Biochemist: How does an antibody grip a site that mixes greasy side chains, exposed backbone and opposing charges? Our target is the lipoyl-binding domain of glycine cleavage system H protein from Synechocystis sp.

Target sequence: TATIGLSAFAVDELGDIVFVELPEEGDKVEFEQSMGAVESVKAASDLYSPVTGTVIEKNSALEDQPELLNQDPYGEEGWLIKVR

Starting antibody Fv: VH: QVQLVESGGGVVRPGRSLRLSCAASGFTFSNYDMNWVRQAPGKGLEWVAYIDAPGHNTYYRDSVKGRFTISRDDSKNTLYLQMNSLRTEDTAVYYCAREMLVEIGEFVINAAMDVWGLGTTVTVSS VL: DIVMTQSPLSLSVTPGEPASISCRSSQSLVINPGDSMLDWYLQKPGHSPQLLIYLGSKRASGVPDRFSGSGSGTEYTLKISRVEAEDVGVYYCMQGDDFPYTFGQGTKLEIK

Modelled complex:
């Protein structure tokens, strides 16, 4: 089981994040295939999975408060998904 | 300086309880998944329990389920292991260990235990 | 539970000579092409374990380059190209792919 978040560098490059689309619990993600998207005031980018597996949990708080990614990109509030 | 320090070990009779603490310093504790790993005298390493960074998901080895509870208090930078109904086979040195964060592309994932404490000894004896 | 099997369980090596320890898992530990949830730890006498290799092949910070990890799928190898006196201790592989996390039995390395 792995918890996946964005790196601090990736968050810094995006700037203020305004939208996050995450895969649903139970979805399969595959290495280097799109699993969602992130949008900032400057840009939109697809999220390409770093691993292959099944999503067991998503951080649904990010759908309501995408700015948590800017504040805490991996940790208590800013993690993206957990994958088996 | 990144550091983990365990405390709370001791000698107790079977059926009693102990609470272990692991004080973290030198890093942002709330970002890291944490583990307890034990080692019985003269034996190998045995994983005991895991808690994720948010504190929402916990996992235990079968032999301690229902008796041990892992928890964390991020405001105190402290990991805990509550050990109830102790048995002689729980006798071991208990280590806390941090899972490291590894960059893969634009992401970070947890992997491997990169920081370990010095251990605290629990002896369960009649 | 994923069973981790190490061999040999004991190894006596002349200083300066290479050493090799293998670890087999009961199921694949691969998470992507190039990374497996397989770690190697060293526990020196009287000390806490320390991480040597993570994700199958990556050296942890401060670990000398004489240590290398390789393998994929269910078979993994830790190699020490030139054993030194400070390498004495017990080596463990561990899988972090699925709970419960499990260690191999350990391989005790001694200097001849």
């Amino acid at each position: 089981t792995a918890t996946i978040g964005l790196s601090a560098f990736a968050v810094d490059e995006l700037g203020d994040i305004v939208f996050v689309e995450l895969p649903e619990e139970g979805d399969k993600v595959e290495f280097e295939q799109s699993m969602g998207a992130v949008e900032s005031v400057k840009a939109a980018s697809d999220l390409y999975s770093p691993v292959t597996g099944t999503v067991i949990e998503k951080n649904s708080a990010l759908e309501d408060q995408p700015e948590l990614l800017n504040q805490d990109p991996y940790g208590e509030e800013g993690w993206l998904i957990k994958v088996r | 300086q990144v550091q983990l320090v365990e405390s709370g070990g001791g000698v107790v009779r079977p059926g009693r309880s102990l609470r272990l603490s692991c004080a973290a310093s030198g890093f942002t504790f709330s970002n890291y998944d944490m583990n307890w790993v034990r080692q019985a005298p003269g034996k190998g390493l045995e994983w005991v329990a895991y808690i994720d960074a948010p504190g929402h998901n916990t996992y235990y080895r079968d032999s301690v389920k229902g008796r041990f509870t892992i928890s964390r208090d991020d405001s105190k930078n402290t990991l805990y292991l509550q050990m109830n109904s102790l048995r002689t086979e729980d006798t071991a040195v208990y280590y806390c260990a941090r899972e490291m964060l590894v960059e893969i592309g634009e992401f970070v994932i947890n992997a491997a235990m990169d920081v370990w404490g010095l251990g605290t000894t629990v002896t369960v004896s009649s | 539970d994923i069973v981790m099997t190490q061999s040999p369980l004991s190894l006596s090596v002349t200083p300066g000579e290479p050493a090799s320890i293998s670890c087999r898992s009961s199921q694949s530990l691969v998470i992507n092409p190039g990374d497996s949830m397989l770690d190697w730890y060293l526990q020196k006498p009287g000390h806490s374990p320390q991480l040597l290799i993570y994700l199958g092949s990556k050296r942890a910070s401060g670990v000398p380059d004489r240590f290398s990890g390789s393998g994929s799928g269910t078979e993994y190898t830790l190699k020490i190209s030139r054993v030194e006196a400070e390498d004495v201790g017990v080596y463990y592989c561990m899988q972090g792919d699925d709970f419960p996390y499990t260690f191999g039995q350990g391989t005790k390395l001694e200097i001849k």

Structural biologist: It has to match each chemistry locally. All structures and binding outcomes here come from computational prediction, not measurement. Numbering is sequential along each chain. HC and LC mark the antibody's heavy and light chains; unmarked residues are the target's.

Biochemist: The first step combines HC p.Ser30Asp and HC p.Asp52Ser. The original serine bonds to Glu76 through the backbone, and the original aspartate forms a salt bridge with Lys82. What happens?

Structural biologist: The variant is predicted to bind more weakly, so the start remains our working design. HC Ser52 only grazes Lys82, and HC Asp30 puts negative charge beside Glu76. Either could hurt.

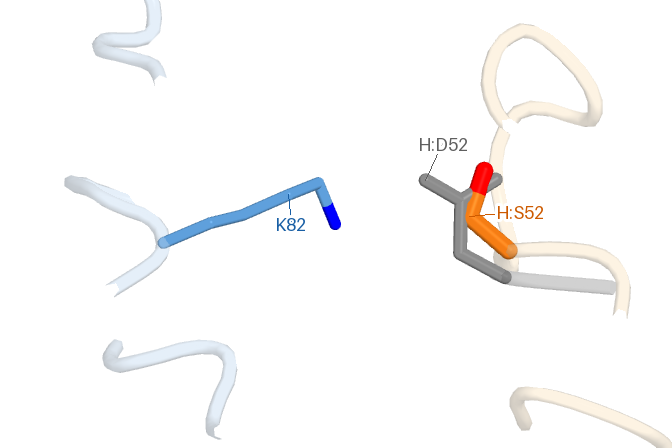
HC p.Asp52Ser beside target Lys82, with the old side chain gray, the new one orange and the target blue. In every panel, a dashed line is a polar contact in that particular model; the discussion ignores those that don't recur across predictions.

Biochemist: And HC p.Asn31Ser with HC p.Ala53Ser, where both original residues rest against Gly75?

Structural biologist: Predicted binding weakens. HC Ser53 gains a backbone hydrogen bond with Lys82, but contact with Gly75 fades and HC Pro54 leaves Trp79. The lost packing may outweigh the gains.

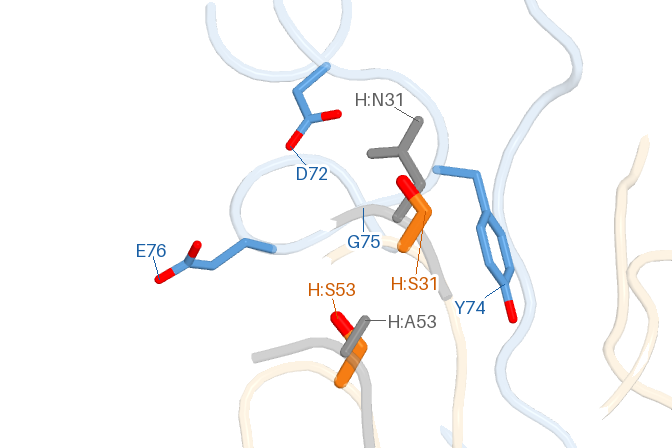
HC p.Asn31Ser and HC p.Ala53Ser near target Tyr74, Gly75 and Glu76.

Biochemist: What about HC p.Gly55Thr, HC p.Asn57Asp and HC p.Glu106Ile? The glycine has no stable contact, the asparagine hydrogen-bonds to Glu57, and the glutamate makes backbone bonds with Ser7.

Structural biologist: This combination is predicted to bind more tightly and becomes the working design. HC Thr55 meets Trp79 and hydrogen-bonds to Lys82, while HC Asp57 forms a salt bridge with that lysine despite nearby Glu57. HC Ile106 keeps the backbone bonds and touches Leu6 and Ala10. Surrounding the lysine plausibly helps, though no mutation is isolated.

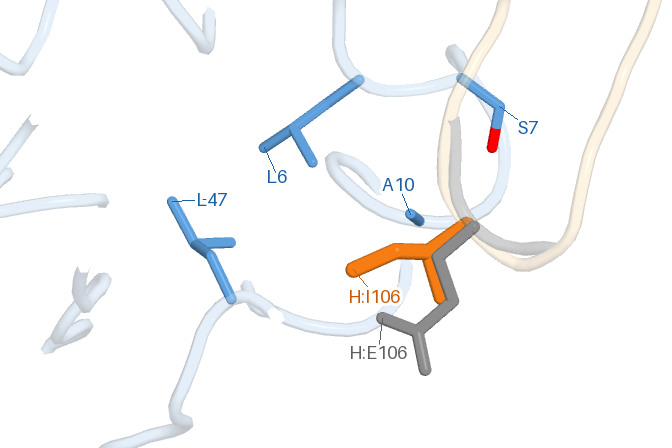
HC p.Glu106Ile with target Leu6, Ser7, Ala10 and Leu47.

Biochemist: Next come HC p.Ile104Thr, HC p.Val108Pro and LC p.Tyr101Trp. The isoleucine touches Pro50, the valine pairs with Gly5's backbone and contacts Ser7 and Tyr74, and the tyrosine brushes Thr1.

Structural biologist: Binding is predicted to be far weaker, with no reliable placement of the antibody. Proline lacks an amide hydrogen and restricts the backbone, so disrupted pairing with Gly5 is one suspect.

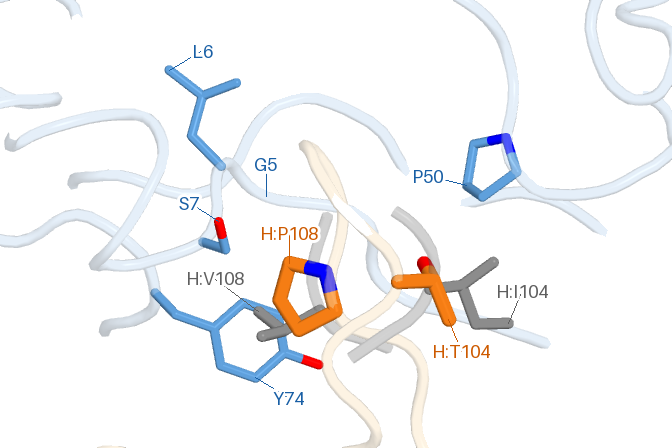
HC p.Val108Pro and HC p.Ile104Thr near target Gly5, Ser7, Pro50 and Tyr74.

Biochemist: What if LC p.Tyr101Val alone replaces that tyrosine skimming Thr1?

Structural biologist: It is predicted to bind about as tightly, and the working design stays. Valine makes no lasting contact, suggesting that the ring contributes little.

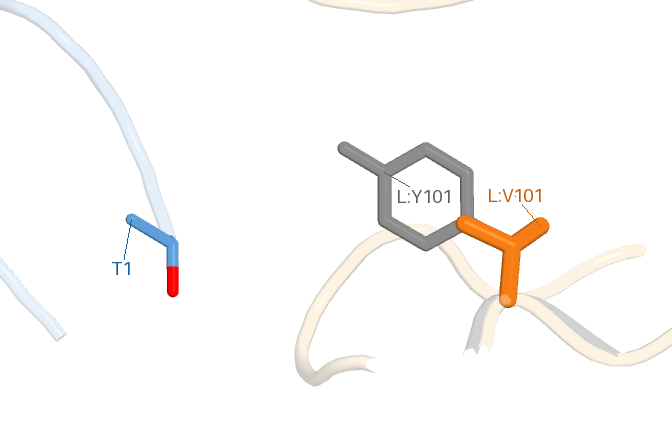
LC p.Tyr101Val near target Thr1.

Biochemist: How about HC p.Asn110Val with LC p.Pro33Tyr? The asparagine hydrogen-bonds to Thr3's backbone, and the proline lies against Phe31.

Structural biologist: The pair is predicted to bind more weakly. Tyrosine still meets Phe31, but valine loses the hydrogen bond and neighbouring HC Ile109 leaves Ile4. That loop may sit less well, despite new contacts elsewhere.

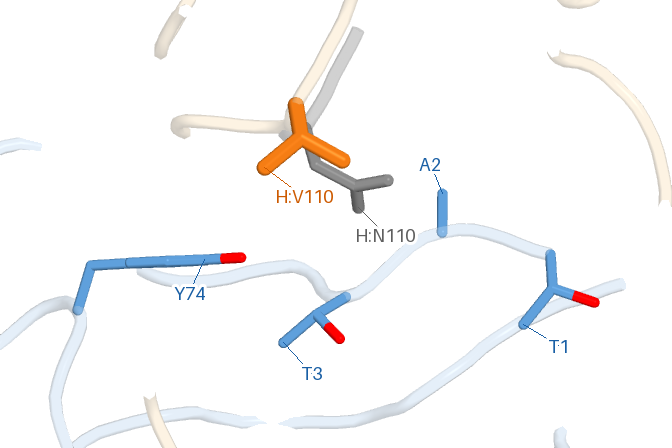
HC p.Asn110Val near target Thr1, Ala2, Thr3 and Tyr74.

Biochemist: Take HC p.Phe107Val, HC p.Asn110Leu and LC p.Asn32Ile. The phenylalanine nestles among Ile4, Leu6, Met35, Leu47, Tyr48, Pro50 and Leu80. The HC asparagine bonds to Thr3; the LC one touches Phe31 and bonds to Pro50's backbone.

Structural biologist: Predicted binding is much weaker, and no trustworthy complex emerges. Valine probably underfills the hydrophobic pocket, and neither asparagine's replacement can make side-chain hydrogen bonds. The effects cannot be separated.

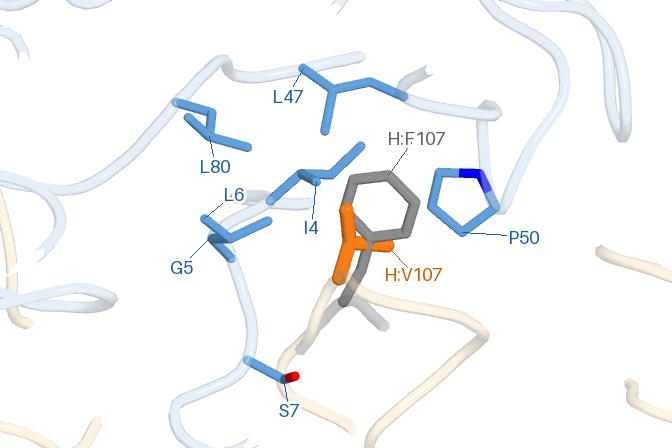
HC p.Phe107Val among target Ile4, Leu6, Leu47, Pro50 and Leu80.

Biochemist: And HC p.Thr55Asn, LC p.Asp35Asn and LC p.Asp97Phe? The threonine engages Trp79 and Lys82, LC Asp35 has no regular partner, and LC Asp97 pairs with Thr1's backbone.

Structural biologist: This step is expected to weaken binding. HC Asn55 hydrogen-bonds to Glu57 and Lys82 but gives up Trp79, possibly for want of threonine's methyl group. The LC contacts are unchanged, though removing those charges could matter.

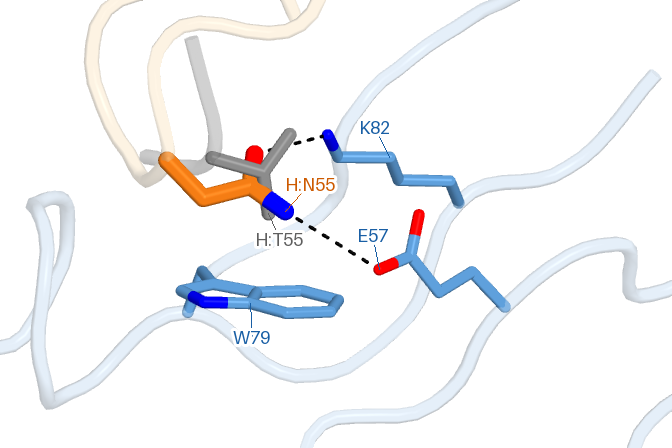
HC p.Thr55Asn with target Glu57, Trp79 and Lys82.

Biochemist: What does HC p.Pro54Arg do? That proline leans on Trp79.

Structural biologist: It is predicted to bind more tightly and is carried forward. Arginine keeps Trp79, extends along Tyr74, Gly75 and Glu76, and hydrogen-bonds to Tyr74's backbone. A long, positively charged side chain seems suited to this acidic loop.

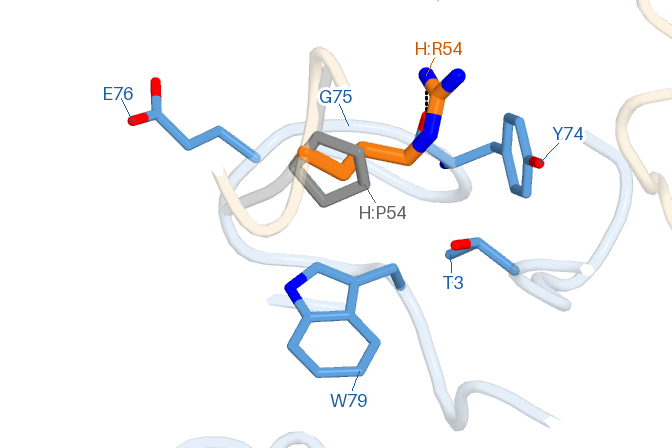
HC p.Pro54Arg with target Tyr74, Gly75, Glu76 and Trp79.

Biochemist: Then consider HC p.Arg54Gly, HC p.Ile106Leu and HC p.Asn110Asp. They replace that arginine, the isoleucine against Leu6 and Ala10, and the asparagine bonded to Thr3.

Structural biologist: Together they are predicted to make binding far weaker. Glycine scarcely reaches the loop, leucine loses Leu6, and aspartate still bonds to Thr3 but adds charge. Losing arginine's contacts likely contributes, as may the lost bond between HC Thr55 and Lys82.

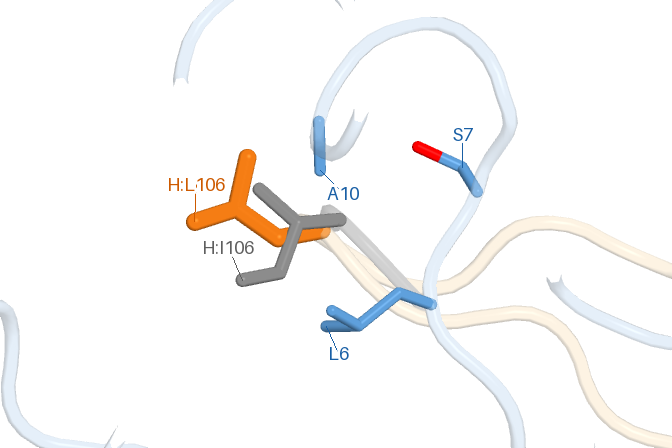
HC p.Ile106Leu beside target Leu6, Ser7 and Ala10.

Biochemist: What of HC p.Tyr59Ile, where the tyrosine hydrogen-bonds to Lys82?

Structural biologist: Weaker binding is predicted. Isoleucine finds no stable partner, and the bonds from HC Thr55 to Lys82 and HC Asp52 to Thr3 also vanish. The tyrosine appears to support a wider network.

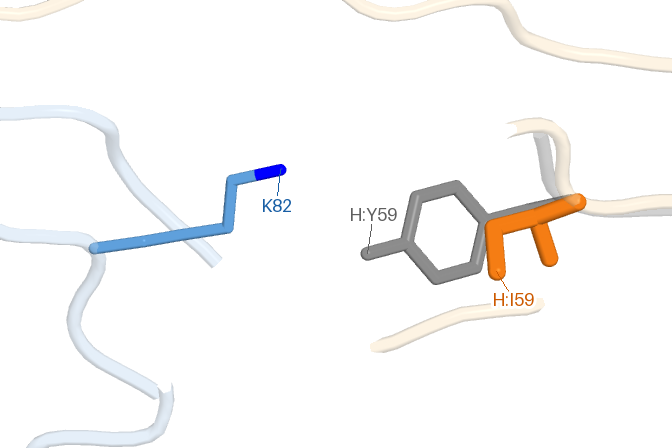
HC p.Tyr59Ile near target Lys82.

Biochemist: How do HC p.Leu101Val and HC p.Ile106Glu fare? The leucine touches Tyr74; the isoleucine contacts Leu6, Ser7 and Ala10.

Structural biologist: The result is predicted to bind more tightly, so both enter the working design. Valine keeps Tyr74, the restored glutamate keeps Ala10 and the Ser7 bonds, and HC Val108 regains packing against Gly5. These small shifts don't clearly explain the gain.

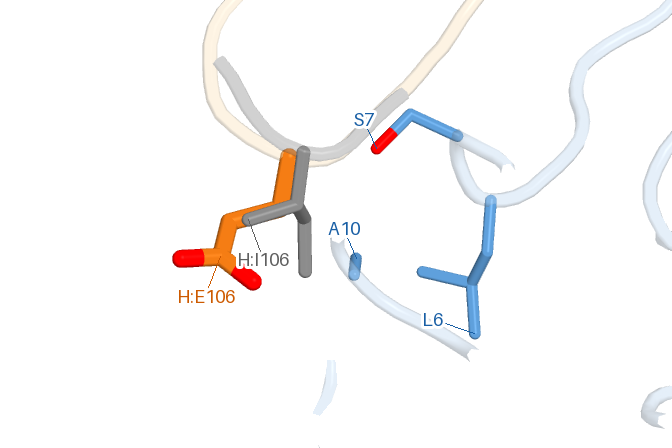
HC p.Ile106Glu beside target Leu6, Ser7 and Ala10.

Biochemist: Now HC p.Glu106Leu replaces that glutamate, alongside LC p.Ile31Val and LC p.Asn32Pro. The isoleucine touches Val51 and pairs with Thr52's backbone; the asparagine engages Phe31 and Pro50.

Structural biologist: This variant is predicted to bind far more weakly, with an arrangement too uncertain to read. Proline may distort the LC loop and forfeit the Pro50 bond, but the other mutations could share responsibility.

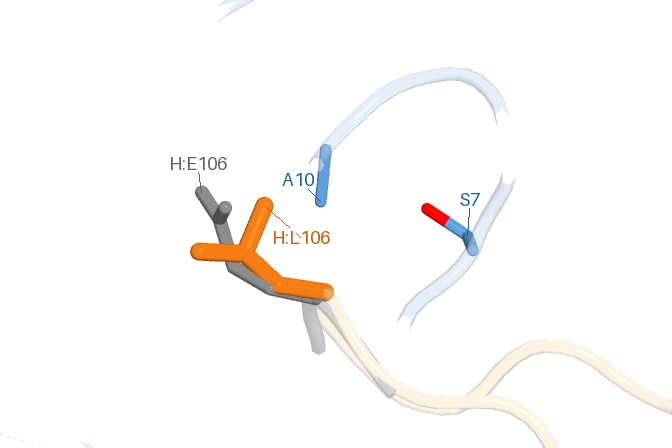
HC p.Glu106Leu near target Ser7 and Ala10.

Biochemist: And HC p.Asp57His? The aspartate pairs with Lys82 while sitting near negatively charged Glu57.

Structural biologist: Modelled binding weakens. Histidine hydrogen-bonds to Glu57, but the salt bridge goes, as do the Lys82 bonds from HC Thr55 and HC Tyr59. Holding the lysine apparently matters more than relieving repulsion.

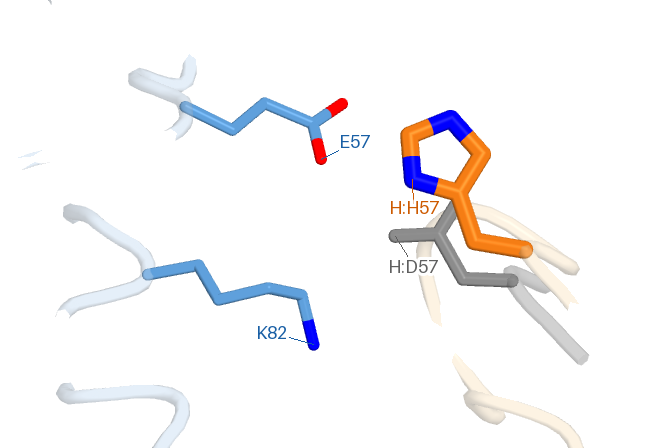
HC p.Asp57His with target Glu57 and Lys82.

Biochemist: What about HC p.Thr55Asn with HC p.Tyr59Glu? Both old residues bond to Lys82, and the threonine also touches Glu57 and Trp79.

Structural biologist: That design is predicted to bind more weakly. Asparagine bonds to Glu57 and Lys82 but again loses Trp79, glutamate has no consistent contact, and HC His56 releases Glu76. Any of these losses might be responsible.

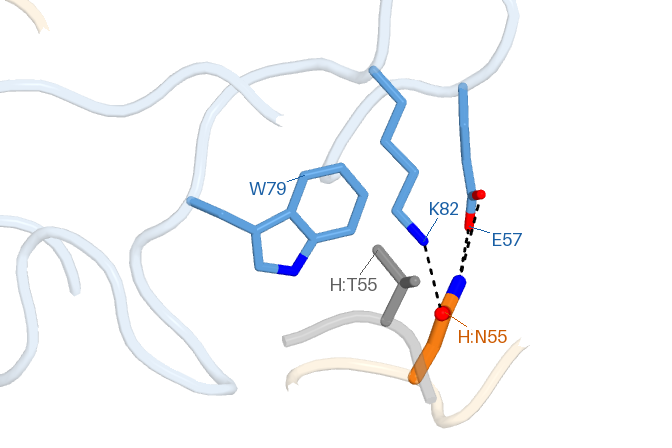
HC p.Thr55Asn near target Glu57, Trp79 and Lys82.

Biochemist: Which design comes out best overall?

Structural biologist: The working design carrying HC p.Pro54Arg, HC p.Gly55Thr, HC p.Asn57Asp and HC p.Leu101Val, with HC Glu106 restored. It is predicted to bind far more tightly than the start, with a confidently modelled interface.

Its sequence: VH: QVQLVESGGGVVRPGRSLRLSCAASGFTFSNYDMNWVRQAPGKGLEWVAYIDARTHDTYYRDSVKGRFTISRDDSKNTLYLQMNSLRTEDTAVYYCAREMVVEIGEFVINAAMDVWGLGTTVTVSS VL: DIVMTQSPLSLSVTPGEPASISCRSSQSLVINPGDSMLDWYLQKPGHSPQLLIYLGSKRASGVPDRFSGSGSGTEYTLKISRVEAEDVGVYYCMQGDDFPYTFGQGTKLEIK

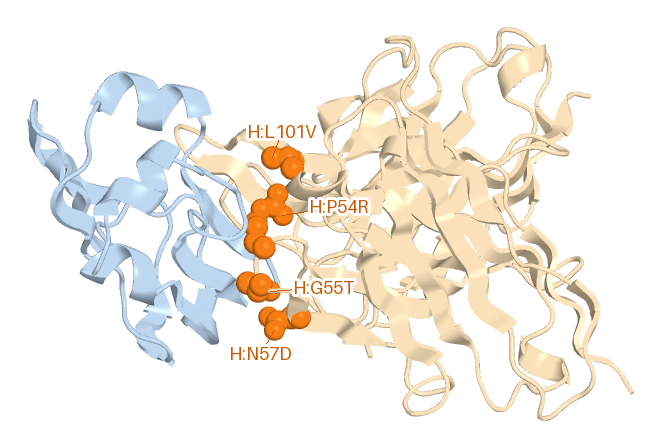
The whole final complex, with the target pale blue, the binder pale orange and side chains that differ from the start as orange spheres.

Biochemist: So what does this target want from a binder?

Structural biologist: The predictions favor a polar network around Lys82: carboxylates at HC 52 and 57, tyrosine at HC 59, and threonine at HC 55, which also reaches Trp79. They favor arginine at HC 54 along the Tyr74 loop. Single mutations support the choices at HC 54, 57 and 59.

Less certainly, since the evidence comes from combined mutations, they favor a large aromatic at HC 107 for the hydrophobic pocket, intact backbone pairing at HC 108, and hydrogen-bonding asparagines at HC 110 and LC 32. They argue against proline at HC 108 or LC 32, shrinking the pocket residue, and trading contacts with Lys82 or Trp79 for a hydrogen bond to Glu57.